Scientist: The target is the phosphocarrier protein HPr from Bacillota: MHTVRLESRYGAADGLTPPIAAKIAECASKYKAHLSIVAGGRMTQIESLISVLSMDLRRGLPLTIVAEGPDAEAAAEDMRKLIEG

The starting nanobody, numbered sequentially like the target, is: DVQLQASGGGSVQAGGSLRLSCVASQNLSTKVAVGWYRQVPGSQRERVALIYEIYKFYAGSVEGRFTISRDNAKNSIYLQMNNLKPEDSAVYYCRAQYEPAYWGQGTQVTVSS

Colleague: Every structure and effect here comes from computational prediction, and none is confirmed by experiment.

Scientist: What happens with p.Ala33Val in the binder's CDR1 and p.Tyr55Asp in CDR2?

Colleague: The pair is computed to be strongly unfavorable. Originally Ala33 rests against target Pro18 and Tyr55 against target Ile50, but the variant has no reliable binding pose. Valine may crowd the proline, or aspartate may put a charge beside a nonpolar side chain; the two effects cannot be separated.

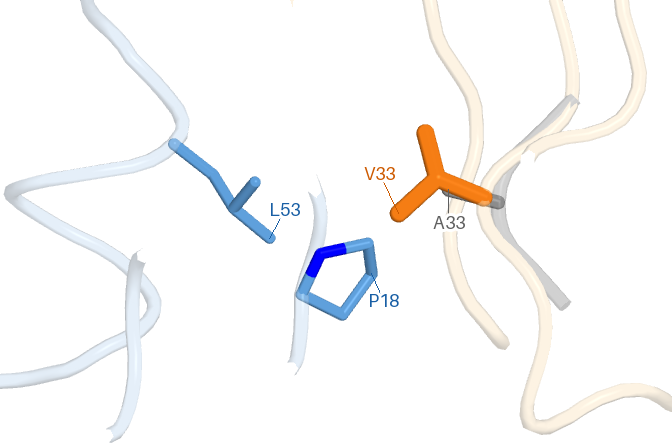
The p.Ala33Val substitution, overlaid on the earlier pose near target Pro18 and Leu53, with the old side chain gray, the new one orange and target residues blue. Each close-up shows one of several predicted models, with close polar atoms joined by dashes; some don't hold up in repeat predictions, and the text doesn't count them.

Scientist: And p.Ala101Ser, in CDR3?

Colleague: It is predicted to improve binding. Alanine only grazes target Asp14, whereas serine hydrogen-bonds to it, so a small added hydroxyl plausibly explains the gain. Elsewhere, binder Gln44 settles against target Arg58, and binder Gln97 eases off target Pro18. This variant becomes the parent sequence.

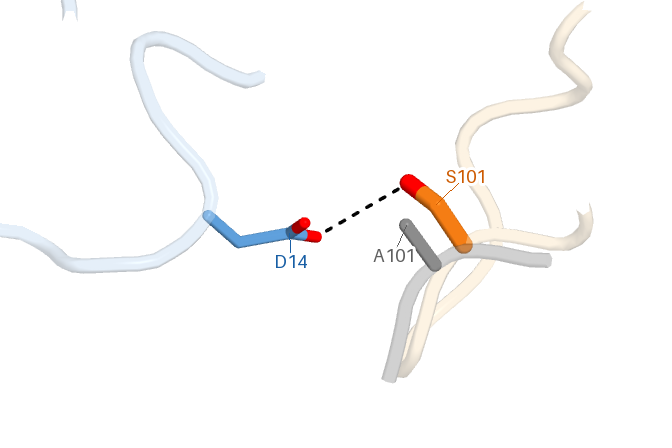
The p.Ala101Ser substitution beside target Asp14.

Scientist: What does p.Phe57Met do in CDR2?

Colleague: Predicted affinity falls. Phenylalanine covers Ile50, Leu53 and Ser54 on a target helix, while methionine keeps only the last two. Binder Leu50 gains contact with target Leu53, but a flexible chain seems to cover this patch less well than a flat ring. Phe57 stays.

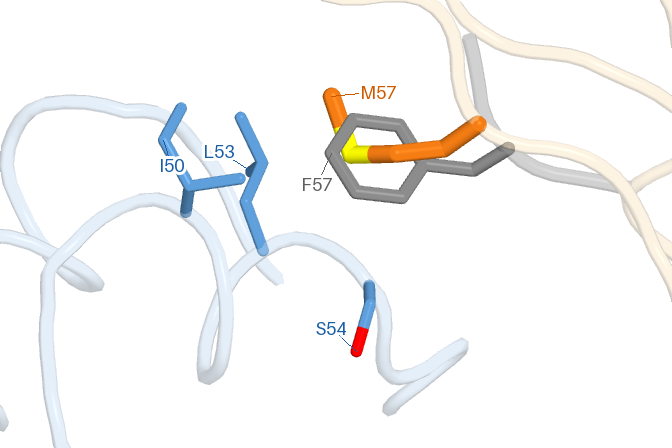
The p.Phe57Met substitution with target Ile50, Leu53 and Ser54.

Scientist: How about p.Ser101Asn?

Colleague: That is predicted to be highly deleterious. The parent sequence has serine bonded to target Asp14, and with asparagine no dependable pose emerges. An amide can also donate hydrogen bonds, so its greater size or different geometry may be the difficulty in this setting.

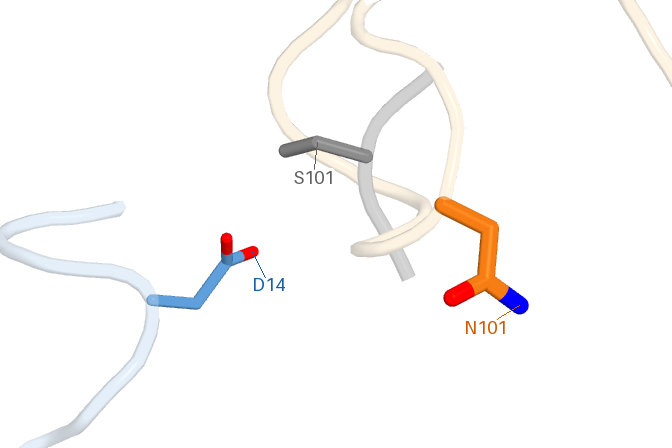
The p.Ser101Asn substitution, overlaid on the earlier pose near target Asp14.

Scientist: What comes of p.Leu50Met with p.Tyr55Leu, both in CDR2?

Colleague: Together they are predicted to impair binding. Met50 presses on target Leu53, which the leucine only brushed, and Leu55 meets target Ile50 as tyrosine did. However, the binder's framework Arg47 loses its hydrogen bond to the backbone of target Ser54, and binder Tyr52 leaves target Leu49. Those losses may outweigh the closer packing. Neither substitution is kept.

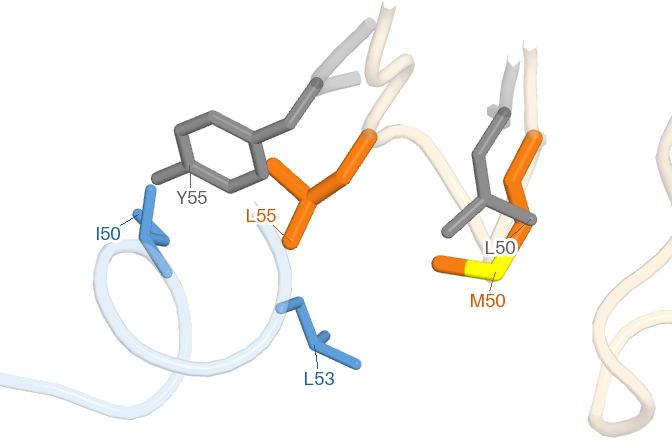
The p.Leu50Met and p.Tyr55Leu substitutions with target Ile50 and Leu53.

Scientist: And p.Ser101His?

Colleague: Predicted affinity falls sharply. Histidine gives up the bond to target Asp14 without finding a steady partner, and the binder shifts. Its framework Tyr37 now reaches target Leu16, Thr17 and Pro18, but its Arg47 loses hydrogen bonds to target Ser54 and Asp56, and its Gln44 comes off target Arg58. The new contacts apparently do not repay the lost ones, and serine remains.

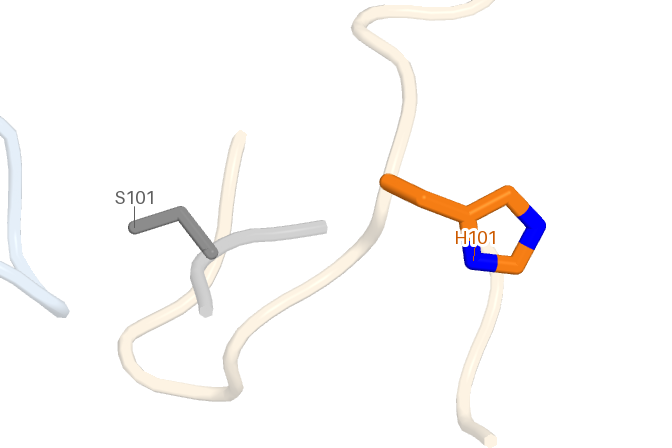
The p.Ser101His substitution, with the old binder overlaid on the new pose and no target residue near enough to draw.

Scientist: What about p.Tyr55Asn together with p.Gln97Met in CDR3?

Colleague: This combination is computed to be strongly favorable. Asn55 lies against target Ile50, as tyrosine did, and Met97 skims the target's Leu16, Thr17 and Pro18, as glutamine did. The contacts therefore do not explain the gain, and neither substitution can take the credit alone. Both enter the parent sequence.

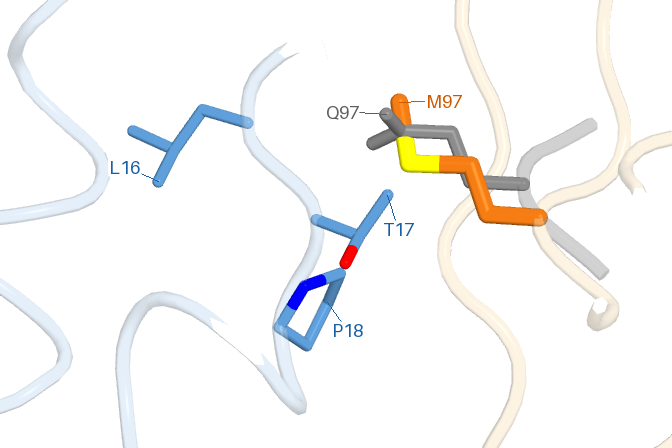
The p.Gln97Met substitution near target Leu16, Thr17 and Pro18.

Scientist: How does p.Arg95Trp, also in CDR3, fare with p.Ser101Asn?

Colleague: The variant is predicted to impair binding severely. Arg95 hydrogen-bonds to the backbone of target Asp14, whereas tryptophan leans on target Pro18. Ser101 only grazes Asp14 in the current parent sequence, and asparagine has no lasting contact. The pose moves, separating binder Arg47 from target Asp56 and binder Tyr52 from target Pro18. Asn101 was already unfavorable alone, so tryptophan need not be the cause.

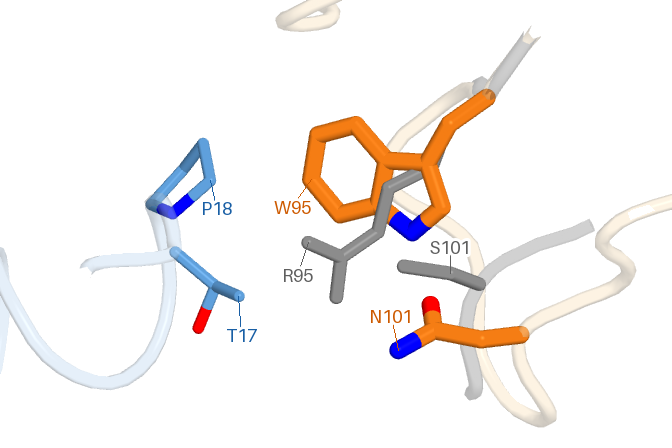
The p.Arg95Trp and p.Ser101Asn substitutions near target Thr17 and Pro18, with the old binder overlaid on the new pose.

Scientist: What if p.Ser101Ala restores the original residue?

Colleague: The reversal is computed to be unfavorable. Serine's light touch on target Asp14 gives way to no consistent contact. This suggests that the hydroxyl is useful even without a clear hydrogen bond, and it is retained.

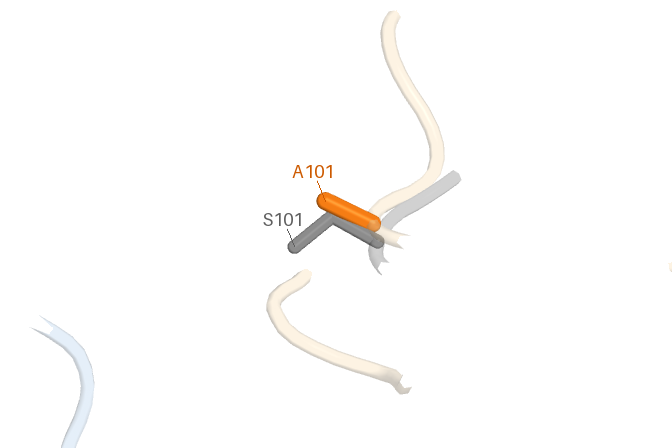
The p.Ser101Ala substitution, with no target residue near enough to draw.

Scientist: What is the effect of p.Tyr52Ile in CDR2 with p.Met97Val?

Colleague: Predicted affinity falls steeply. In the parent sequence, Tyr52 spans target Pro18, Leu49 and Leu53, and Met97 skims target residues 16 to 18. The variant cannot be placed with confidence. Both replacements are hydrophobic but shorter and branched near the backbone, so reach and shape may matter more than oiliness alone.

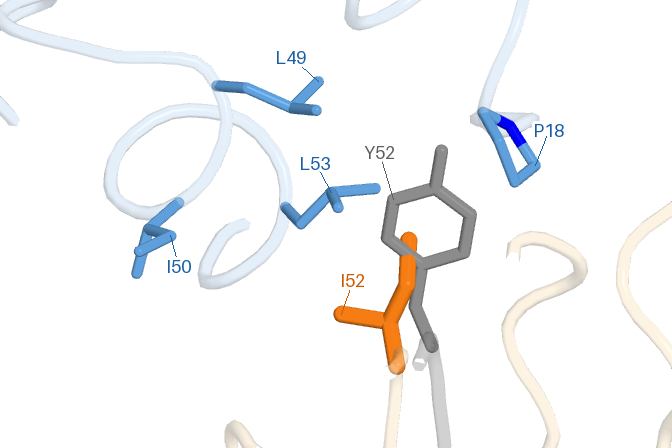
The p.Tyr52Ile substitution with target Pro18, Leu49, Ile50 and Leu53.

Scientist: And p.Asn55Ser with p.Phe57Thr?

Colleague: They are predicted to be strongly deleterious. Ser55 preserves the contact with target Ile50, but Thr57 holds only target Ser54, abandoning the ring's contacts with Ile50 and Leu53. Binder Arg95 gains a salt bridge to target Asp14, binder Leu50 meets target Leu53, and binder Gln44 switches its hydrogen bond from target Arg59's backbone to Arg58. These gains seem unable to replace the lost nonpolar cover, though serine may share the blame.

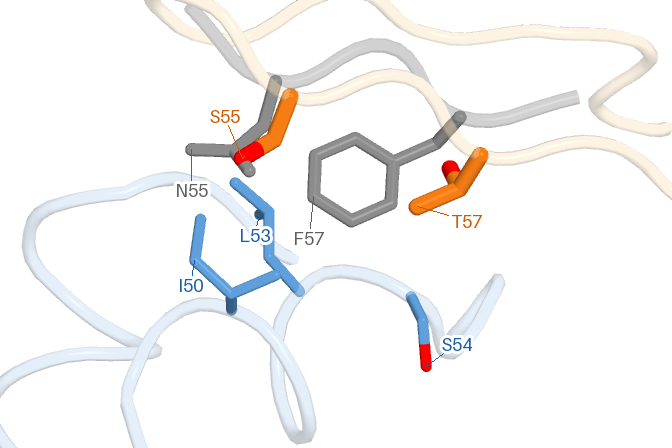
The p.Asn55Ser and p.Phe57Thr substitutions with target Ile50, Leu53 and Ser54.

Scientist: What about p.Phe57Trp, paired with p.Glu99Tyr in CDR3?

Colleague: Binding is predicted to be greatly impaired. Phe57 sits on the target helix and Glu99 just reaches target Thr17 and Pro19 in the parent sequence, but the variant yields no trustworthy pose. Tryptophan could be too bulky for the helix patch, or tyrosine could disturb CDR3.

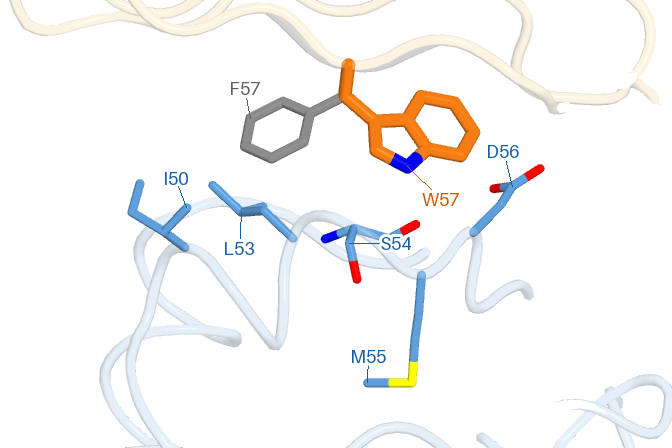
The p.Phe57Trp substitution, overlaid on the earlier pose near target Ile50, Leu53, Ser54, Met55 and Asp56.

Scientist: Suppose p.Glu99Tyr comes with p.Phe57Ala instead?

Colleague: That too is computed to be very unfavorable, and the pose is again uncertain. A methyl group could hardly cover target Ile50, Leu53 and Ser54 as the ring does. Still, both variants carry Tyr99, so they do not establish a size limit at position 57.

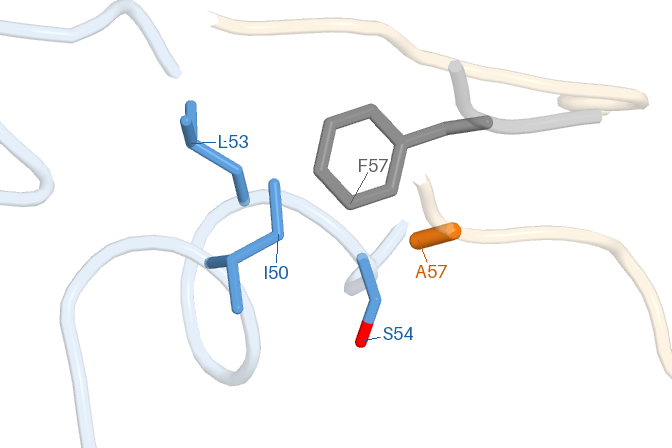
The p.Phe57Ala substitution with target Ile50, Leu53 and Ser54.

Scientist: How do p.Leu50Ile and p.Phe57His behave together?

Colleague: There is a large fall in predicted affinity. No convincing pose replaces the one in which binder Leu50 brushes target Leu53 and Phe57 covers the helix. Histidine keeps a ring but is smaller and more polar, which may suit that patch poorly. Isoleucine's different branching could also contribute.

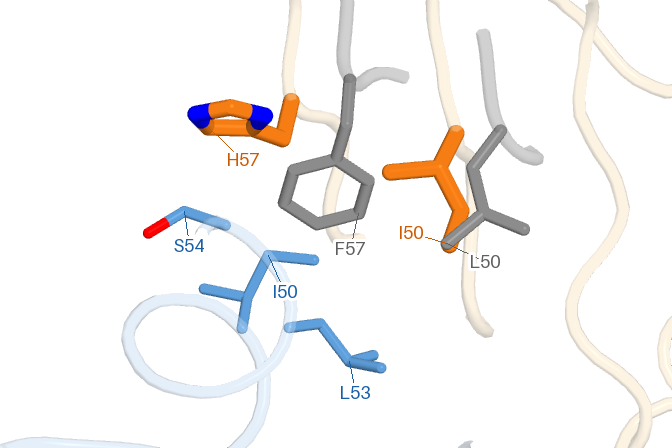
The p.Leu50Ile and p.Phe57His substitutions with target Ile50, Leu53 and Ser54.

Scientist: And p.Tyr52Asp with p.Phe57Tyr?

Colleague: The pair is predicted to be severely deleterious, leaving the binding mode unresolved. Aspartate would put a short, charged group where Tyr52 meets nonpolar target Pro18, Leu49 and Leu53, a plausible penalty. Tyr57 adds only a hydroxyl to the ring on the helix, but its own effect is hidden here.

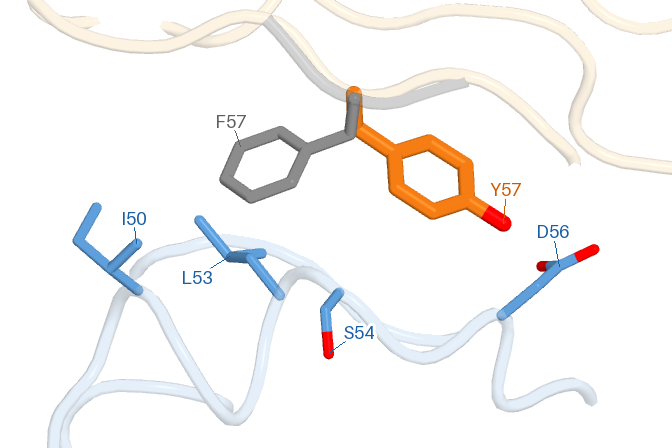
The p.Phe57Tyr substitution, overlaid on the earlier pose near target Ile50, Leu53, Ser54 and Asp56.

Scientist: What does p.Ser101Arg do?

Colleague: It is computed to be highly unfavorable. Although serine lies near the acidic target Asp14, arginine finds no stable partner. The binder shifts, and its framework Arg45 and Trp103 engage Asp14 instead, while its Leu50 meets target Leu53. Binder Arg47 loses target Asp56, and binder Tyr52 loses target Pro18. An opposite charge nearby does not guarantee a salt bridge.

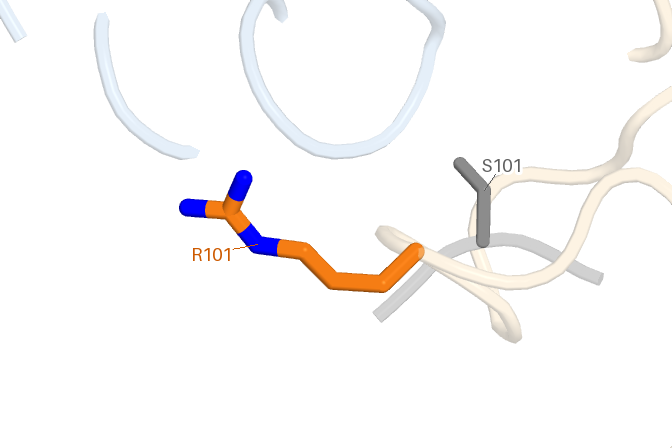
The p.Ser101Arg substitution, with the old binder overlaid on the new pose and no target residue near enough to draw.

Scientist: What about p.Ala33Asp with p.Phe57Tyr?

Colleague: Predicted affinity falls a long way, and no credible pose is found. Aspartate would bring charge to alanine's place against target Pro18, while tyrosine would add a polar tip near target Ile50, Leu53 and Ser54. Either could be costly, and the parent sequence is unchanged.

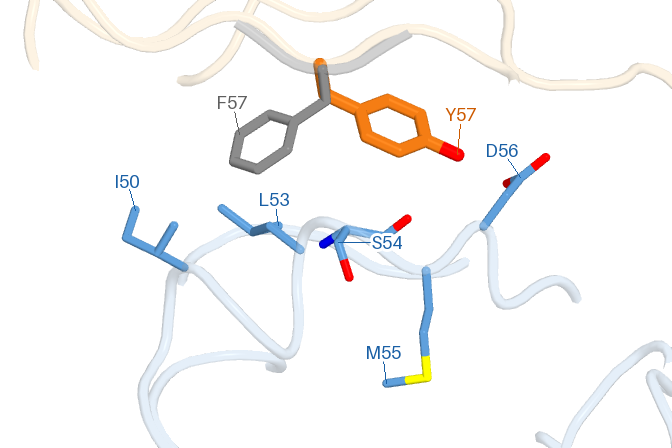
The p.Phe57Tyr substitution, overlaid on the earlier pose near target Ile50, Leu53, Ser54, Met55 and Asp56.

Scientist: And p.Arg95Tyr with p.Ser101His?

Colleague: This variant is predicted to be beneficial, and it becomes the parent sequence. Position 95 trades its hydrogen bond to the backbone of target Asp14 for packing against target Thr17 and Pro18. Position 101 goes from grazing Asp14 to resting on target Pro19. In the shifted pose, binder Tyr37 contacts target Gly15 and Thr17 and hydrogen-bonds to the backbone of Leu16. Binder Arg47 lets go of target Asp56, and binder Tyr52 of target Pro18.

Histidine alone was strongly unfavorable in an earlier parent sequence, so its value appears to depend on context. Rings pack well against proline, and these two may jointly support the new pose, but Tyr95 is never assessed alone.

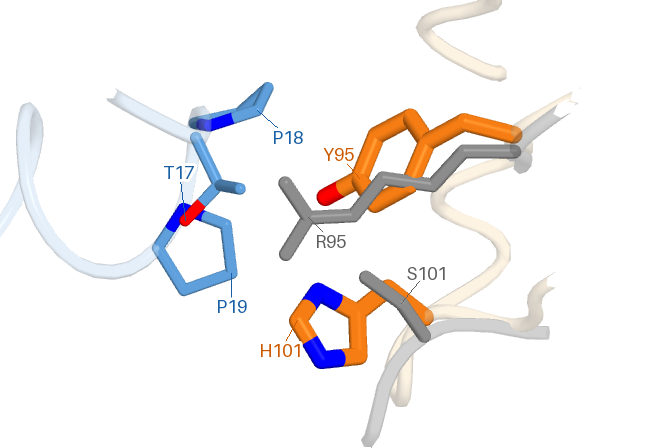
The p.Arg95Tyr and p.Ser101His substitutions with target Thr17, Pro18 and Pro19, with the old binder overlaid on the new pose.

Scientist: Which design comes out best overall?

Colleague: That last variant, which carries p.Tyr55Asn, p.Arg95Tyr, p.Gln97Met and p.Ala101His relative to the start. Its predicted binding is much improved, and its interface is modelled with confidence. Its sequence is: DVQLQASGGGSVQAGGSLRLSCVASQNLSTKVAVGWYRQVPGSQRERVALIYEINKFYAGSVEGRFTISRDNAKNSIYLQMNNLKPEDSAVYYCYAMYEPHYWGQGTQVTVSS

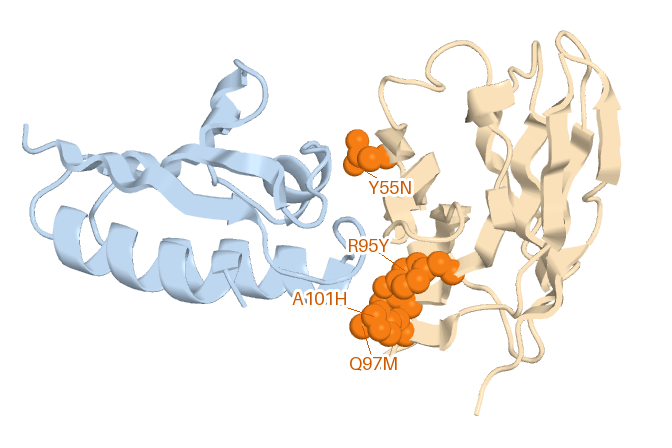
The final complex, with the target pale blue, the binder pale orange and side chains that differ from the start as orange spheres.

Scientist: So what does this target want from a binder?

Colleague: The predictions favor broad, largely nonpolar cover of two patches. On the helix bearing target Leu49, Ile50, Leu53 and Ser54, they favor aromatic Tyr52 and Phe57, supported by Leu50 and the compact Asn55. On target Thr17, Pro18 and Pro19, they favor the rings of Tyr95 and His101 together, alongside flexible Met97.

The binder's framework supplies polar anchors. Tyr37 bonds to the backbone of target Leu16, and Arg47 to that of target Leu53 and Met55. Arg45 forms a salt bridge with target Asp14, where binder Trp103 also packs. These positions are never varied, so their value is inferred from contacts.

The predictions argue against replacing Phe57. They also disfavor variants with shorter side chains at 52 or aspartate at 33, 52 or 55, though that evidence comes from paired substitutions. At 101, they favor small, polar serine while Arg95 is present, and a larger residue only when histidine is accompanied by Tyr95.